The target was a DUF433 domain-containing protein from Nitrospira sp., possibly a single domain of it. Its binding site spanned helices and loops, with a hydrophobic patch bordered by several arginines.

Target sequence: MTTATSHPYIVSSDNILHGTPIVAGTRTPVRAIAELWKFGVAPEEILVRLPQLTLAQVFDALSYYQDQRSAIDEDIARQRVSADQIHPRLR

Starting design, a minibinder of 64 residues: SEALFAFFRENYGIELSEESLKAMSSEEFSQFTLDFVENMPEDEDDAGWYYLIQLIMLYDELQR

Predicted starting complex, target first:
């Protein structure tokens, strides 16, 4: 089930990345865009690294991140823990 | 970094190293990320995105 958000380009779908907010039509999670931006990658450079995105989508994802900062930051932290646990089983 | 490269090798058959990343032009790397995202399985778990973002951060560091 795909659920719209208050942001025109951001949706959630139960079947995509466990329902984390994504940019519609791209399967790109908001947390990925937020991580790059927090690392210091400017929005225009995020497009260079993830060229499936438009600048409008990047800004909308960052706007969503600002509105949902705690939830997205927790999601980022959770993914680091999950990746560590999955990593030994990825042989 | 070894864990990062092992992920791409073990799960996608992609051989990467700091040396190969450093040698990639920005255009080549952008094409790599586009191809990776387009070929990511629809049911891909969080690991694919986690490691792709780590790879992007590493690439940017190596270009300094």
């Amino acid at each position: 089930m795909t659920t719209a958000t208050s942001h025109p380009y951001i949706v959630s779908s139960d079947n995509i990345l466990h329902g984390t907010p994504i940019v519609a039509g791209t399967r790109t999670p908001v947390r990925a865009i937020a991580e790059l931006w927090k690392f210091g990658v400017a929005p225009e450079e995020i497009l260079v690294r993830l060229p499936q995105l438009t600048l409008a989508q990047v800004f909308d994802a960052l706007s969503y991140y600002q509105d949902q900062r705690s939830a997205i930051d927790e999601d980022i932290a959770r993914q680091r823990v999950s990746a560590d646990q999955i990593h030994p089983r990825l042989r | 970094s070894e864990a990062l490269f092992a992920f791409f090798r073990e799960n996608y058959g992609i051989e990467l190293s700091e040396e190969s990343l450093k040698a990639m032009s920005s255009e080549e790397f952008s094409q790599f990320t586009l191809d990776f995202v387009e070929n990511m399985p629809e049911d891909e778990d969080d690991a694919g995105w986690y490691y792709l973002i780590q790879l992007i951060m590493l690439y940017d560091e190596l270009q300094r």

The binder met this site mainly through its third and fourth helices and the loop between them. All structures and effects on binding described here were computed by a predictive model, and none was measured in a laboratory. Each mutant carried substitutions in the binder and was compared with the reference, the best design up to that point, from which it was made.

## Mutant 1: positions 33 and 50

Thr33 to Glu was combined with Tyr50 to Thr. Thr33 had hydrogen-bonded to the backbone of target Arg49, and Tyr50 had rested on target Gln79, Arg80 and Ala83. For binding, the pair was predicted to be detrimental. Glu33 lost the backbone bond, while Thr50 kept only Ala83 and bonded to target Arg31. Either loss could have been responsible.

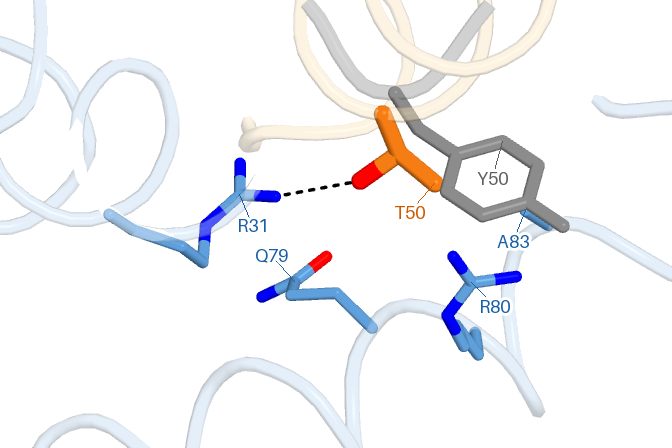
Tyr50 to Thr beside target Arg31, Gln79, Arg80 and Ala83, with the old side chain gray, the new one orange and target residues blue. Only one of the repeated predictions is pictured each time, with dashes for its possible hydrogen bonds; some don't hold up in repeat predictions, and the text doesn't count them.

## Mutant 2: positions 45 and 51

Asp45 to Leu accompanied Tyr51 to Arg. Asp45 had only grazed the target, whereas Tyr51 had lain against target His87. Predicted affinity went up, and this mutant became the reference. Leu45 packed against target Leu17 and Arg27, and Arg51 made no lasting contact, suggesting that the gain came from new nonpolar packing in the fourth helix.

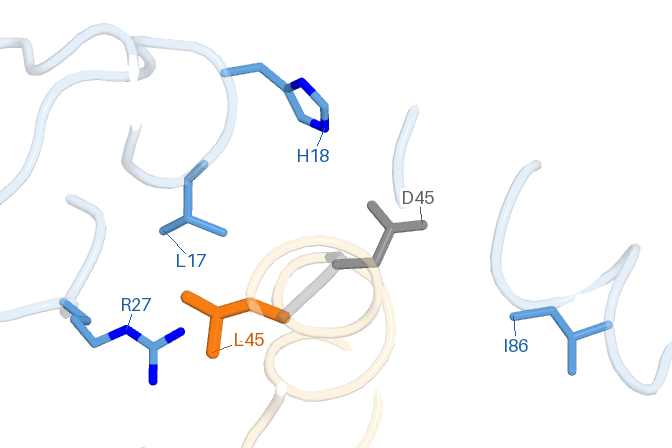
Asp45 to Leu beside target Leu17, His18, Arg27 and Ile86.

## Mutant 3: positions 42 and 61

Glu42 to Leu was paired with Glu61 to Asn. From the loop, Glu42 had contacted target Ile16 and Leu17 and formed a salt bridge with target Arg27; Glu61 had touched target Phe39. Weaker binding was computed. Both new side chains scarcely reached the target, and the lost polar bonds of Glu42 were a plausible cause.

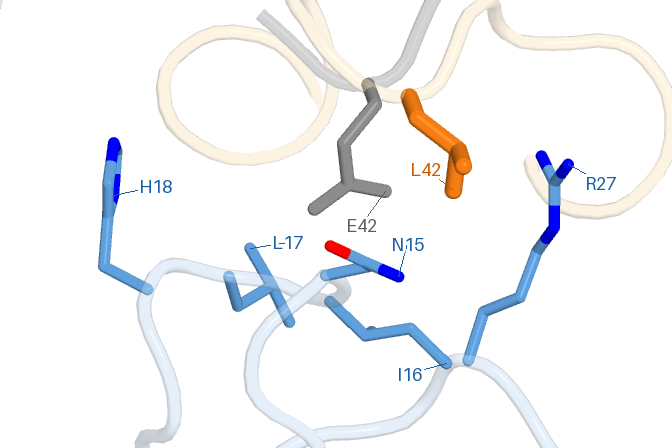
Glu42 to Leu near target Ile16, Leu17 and Arg27.

## Mutant 4: positions 37 and 38

Val37 to Ile and Glu38 to Ala lay in the third helix, where the Val37 backbone had bonded to target Arg27 and Glu38 had brushed it. The pair was predicted to be neutral and was not kept. Both contacts persisted, as expected of a backbone bond and a marginal touch.

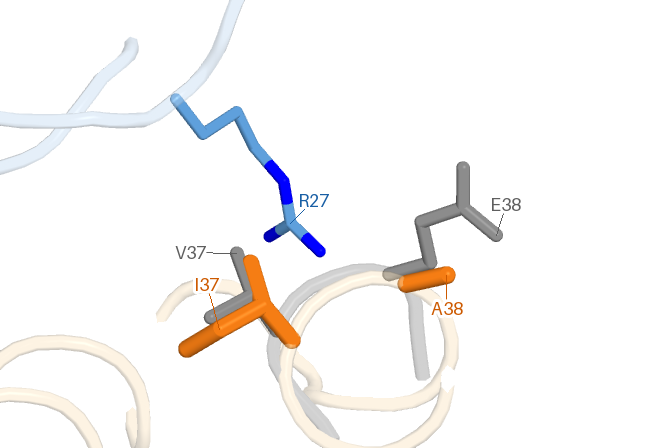
Val37 to Ile and Glu38 to Ala near target Arg27.

## Mutant 5: positions 37 and 46

Val37 to Ile returned alongside Asp46 to Glu. Asp46 had touched target Leu17 and Gln79 and formed a salt bridge with target Arg31. Modelled affinity rose, and both substitutions entered the reference. Ile37 kept the backbone bond, while Glu46 kept the bridge and also reached target His18. Since Ile37 had shown no benefit in mutant 4, the longer acid was the likelier contributor.

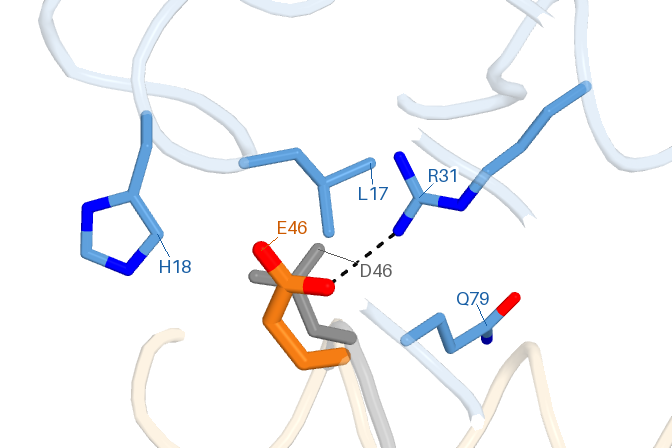
Asp46 to Glu among target Leu17, His18, Arg31 and Gln79.

## Mutant 6: positions 45 and 61

Leu45 to Phe and Glu61 to Val altered residues lying against target Leu17 and Arg27, and target Phe39, respectively. Much weaker binding was computed. Both replacements kept those partners, but binder Glu46 lost target His18 and its bridge to target Arg31. The bulky ring may have disturbed its neighbor.

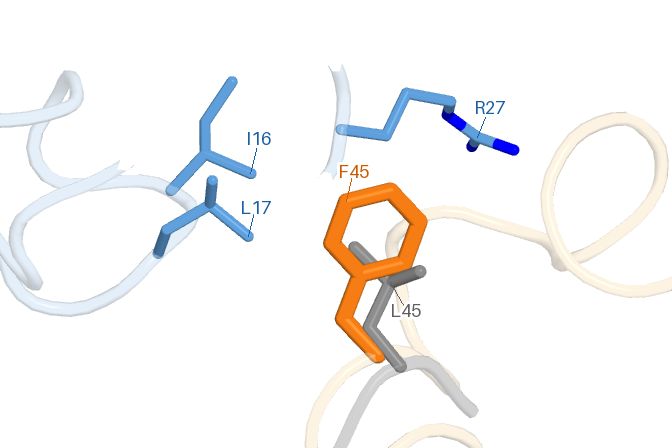
Leu45 to Phe beside target Ile16, Leu17 and Arg27.

## Mutant 7: position 57

Met57 to Phe changed a fourth-helix residue that had rested on target Glu35 and Phe39. As far as predicted binding went, it was neutral, and methionine stayed. The ring exchanged target Glu35 for Leu36 while keeping Phe39, apparently trading one hydrophobic fit for another.

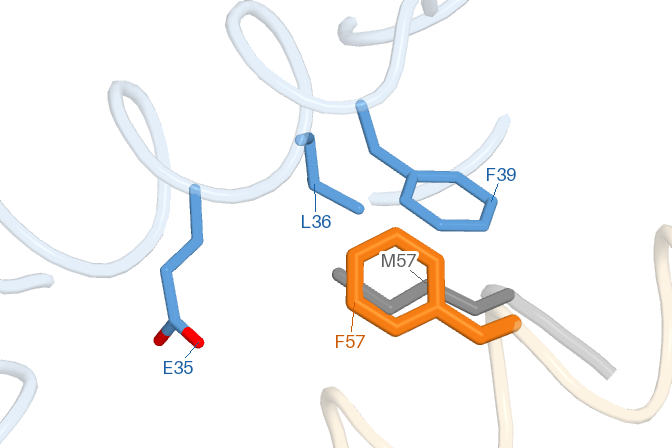
Met57 to Phe against target Glu35, Leu36 and Phe39.

## Mutant 8: positions 38 and 50

Glu38 to Ile was made with Tyr50 to Phe. Glu38 had skirted target Arg27, and Tyr50 had covered target Gln79, Arg80 and Ala83. Predicted affinity went down. Both positions kept their contacts, so these did not explain the result, although binder Glu46 lost target His18 and a hydrogen bond to target Gln79.

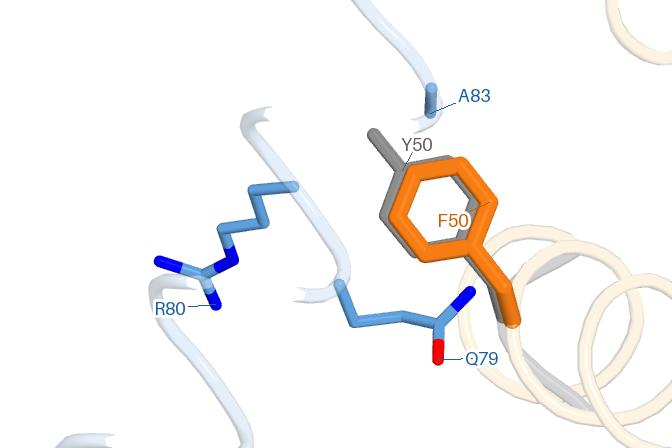
Tyr50 to Phe against target Gln79, Arg80 and Ala83.

## Mutant 9: positions 26 and 56

Ser26 to Met accompanied Ile56 to Gln. Ser26 had lightly touched target Val48 and Arg49, and Ile56 had packed against target Leu36 and Arg49. The computed result was far weaker binding. Met26 gained packing and Gln56 bonded to target Arg49, but binder Phe29 and Thr33 lost their hold on that arginine. A polar amide in a hydrophobic site, or crowding by methionine, may have been to blame.

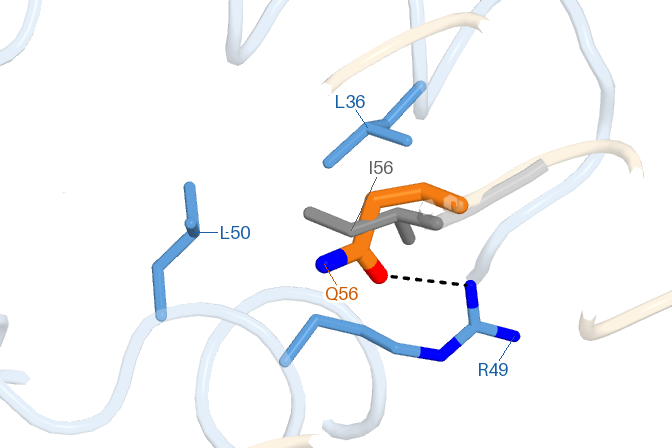
Ile56 to Gln beside target Leu36, Arg49 and Leu50.

## Mutant 10: positions 45 and 61

Leu45 to His and Glu61 to Arg revisited the contacts with target Leu17, Arg27 and Phe39. They were predicted to be strongly detrimental. His45 retained only target Arg27, Arg61 had no stable partner, and binder Glu46 lost its salt bridge. Like phenylalanine, histidine may have fitted this site less well than leucine.

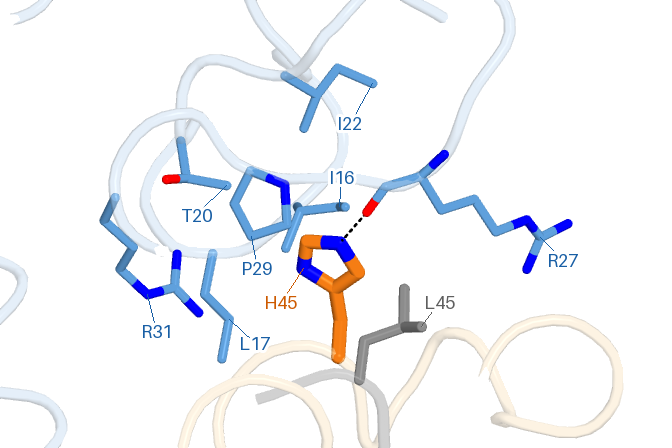
Leu45 to His near target Leu17, Arg27 and Arg31.

## Mutant 11: positions 38 and 53

Glu38 to Phe was paired with Ile53 to Ala. Glu38 had been peripheral, whereas Ile53 had sat against target Ala32, Glu35 and Leu36. Modelled affinity fell sharply. Phe38 remained peripheral and Ala53 hardly reached the target helix, so a gap in the hydrophobic interface was the likely cause.

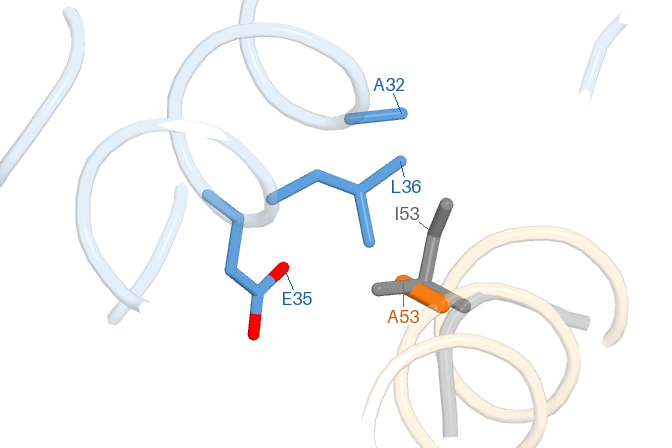
Ile53 to Ala facing target Ala32, Glu35 and Leu36.

## Mutant 12: positions 39 and 50

Asn39 to Val came with Tyr50 to Leu. Asn39 had grazed target Arg27, while Tyr50 had spanned target Gln79, Arg80 and Ala83. Weaker binding was computed. Val39 made no lasting contact, binder Leu50 reached only Ala83, and binder Glu46 lost two polar bonds. Leucine was probably too short to replace the ring.

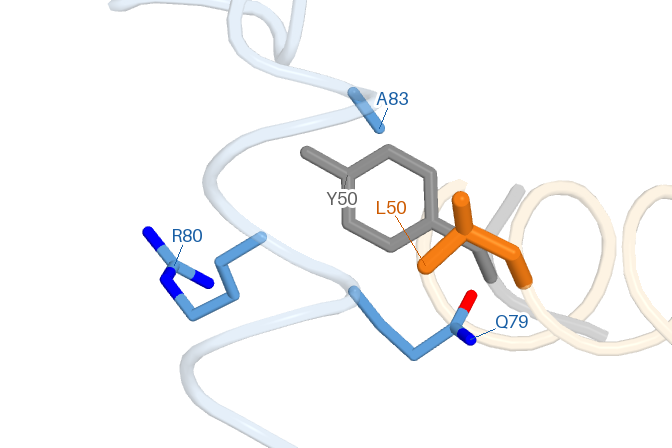
Tyr50 to Leu near target Gln79, Arg80 and Ala83.

## Mutant 13: positions 37 and 45

Ile37 to Val and Leu45 to Asp restored two starting residues. Both positions had contacted target Arg27, and Leu45 also target Leu17. The prediction was strongly detrimental. Val37 kept its backbone bond, but Asp45 gave up the packing and binder Glu46 lost its bridge, again suggesting that leucine mattered at position 45.

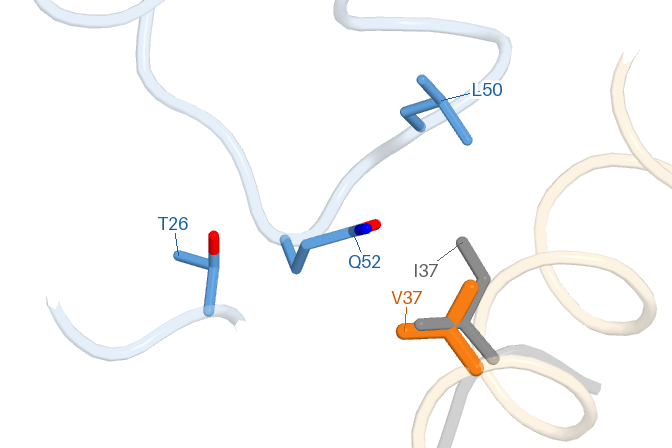
Ile37 to Val near target Thr26, Leu50 and Gln52.

## Mutant 14: position 54

Gln54 to Arg changed a fourth-helix residue with no consistent target contact. Predicted affinity went up, and the mutant became the reference. Arg54 formed a salt bridge with target Glu35, an attraction that apparently outweighed the nearby positive charge of target Arg80.

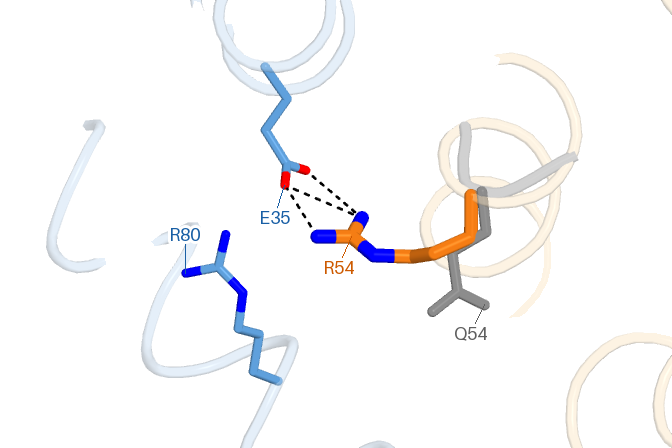
Gln54 to Arg near target Glu35 and Arg80.

## Mutant 15: positions 6 and 37

Ala6 to Ser accompanied Ile37 to Trp. Ala6, in the first helix, had no regular target partner, and the Ile37 backbone had bonded to target Arg27. Much weaker binding was computed. Ser6 stayed out of contact, while Trp37 kept the bond and added packing on target Arg27 and Gln52. The contacts did not explain the loss, though the indole may have been too bulky.

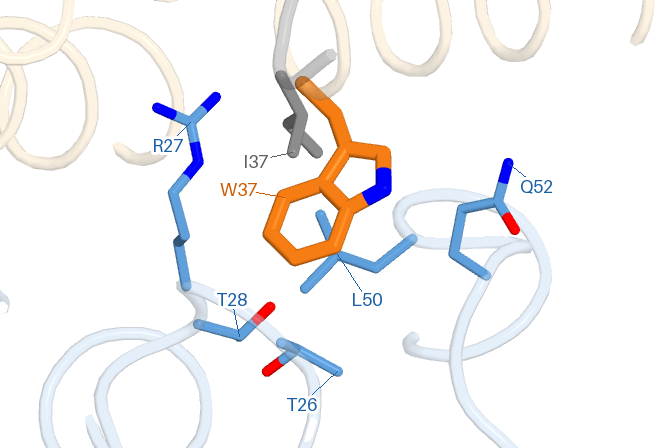
Ile37 to Trp among target Thr26, Arg27, Leu50 and Gln52.

## Mutant 16: position 40

Met40 to Ile altered a loop residue whose backbone had bonded to target Arg27. For binding, it was modelled as neutral and was not retained. The bond survived, presumably because it depended little on the side chain.

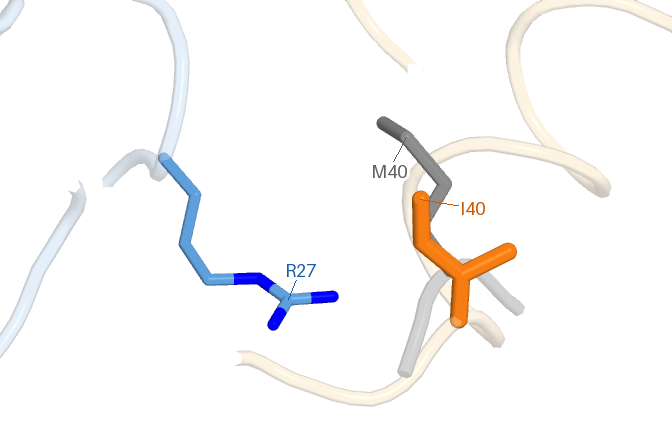
Met40 to Ile beside target Arg27.

## Mutant 17: positions 57 and 61

Met57 to Leu was combined with Glu61 to Ile. Both old residues had touched target Phe39, and Met57 also target Glu35. Predicted affinity held steady, and the reference stood. Leu57 lay against target Leu36 and Phe39, while Ile61 lost contact, suggesting that position 61 contributed little.

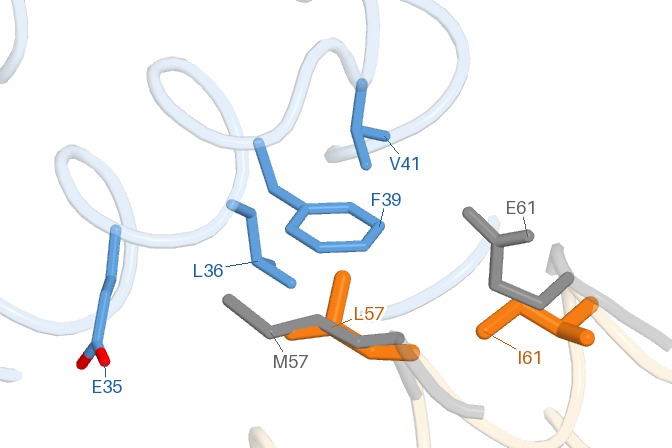
Met57 to Leu and Glu61 to Ile near target Glu35, Leu36 and Phe39.

## Mutant 18: position 50

Tyr50 to Lys, made alone, replaced the ring lying on target Gln79, Arg80 and Ala83. Computed binding was weaker. Lys50 kept only Ala83, and binder Arg54 lost its salt bridge. Reduced packing and another positive charge near target Arg80 probably both counted.

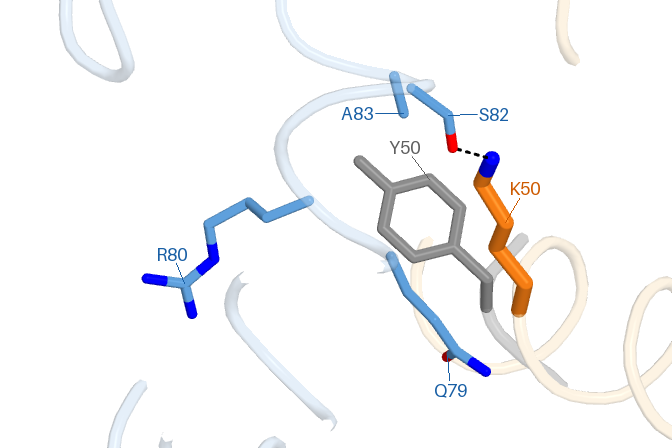
Tyr50 to Lys near target Gln79, Arg80 and Ala83.

## Mutant 19: positions 49 and 60

Trp49 to Gln was paired with Asp60 to Tyr. Trp49 had nestled among target Leu17, Arg27, Thr28, Pro29, Ala32 and Leu50, and Asp60 had formed a salt bridge with target Arg49. The pair was predicted to be strongly detrimental. Gln49 hydrogen-bonded to target Arg31 and Gln79, and Tyr60 to target Glu45 and Arg49, but these bonds apparently could not repay the lost packing and charge pair.

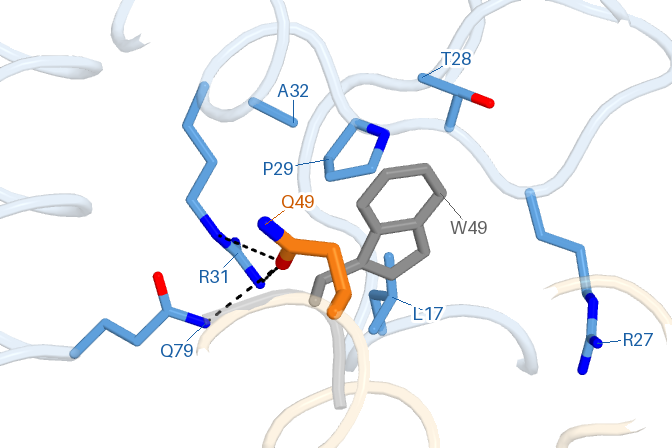
Trp49 to Gln among target Leu17, Pro29, Arg31, Ala32 and Gln79.

## The resulting design

Mutant 14 was the best design overall and was predicted to bind far better than the start, with a confidently modelled interface. It carried Val37 to Ile, Asp45 to Leu, Asp46 to Glu, Tyr51 to Arg and Gln54 to Arg.

Final sequence: SEALFAFFRENYGIELSEESLKAMSSEEFSQFTLDFIENMPEDELEAGWYRLIRLIMLYDELQR

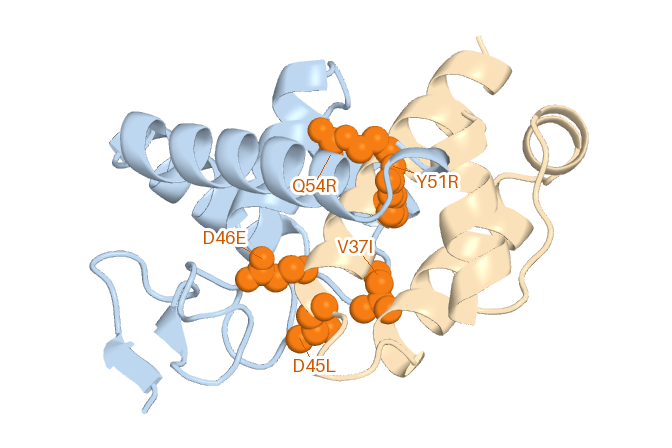
The final complex, with the target pale blue, the binder pale orange and side chains differing from the start as orange spheres.

The predictions favored a hydrophobic face on the binder's fourth helix, built from Leu45, Trp49, Tyr50, Ile53 and Ile56, with methionine, leucine or phenylalanine at position 57. Around it they favored complementary charges: Glu42 for target Arg27, Glu46 near target His18 and Arg31, Arg54 for target Glu35, and Asp60 for target Arg49. Binder positions 37 and 40 held target Arg27 through their backbones and accepted medium-sized nonpolar side chains. Only Arg54 was isolated as a gain, so most of these preferences were inferred from paired substitutions.

The predictions disfavored mutants that shrank the hydrophobic face or made it polar, replaced Tyr50, removed the acids at binder positions 42 or 60, or placed rings at positions 37 or 45. Added contacts alone did not ensure tighter predicted binding.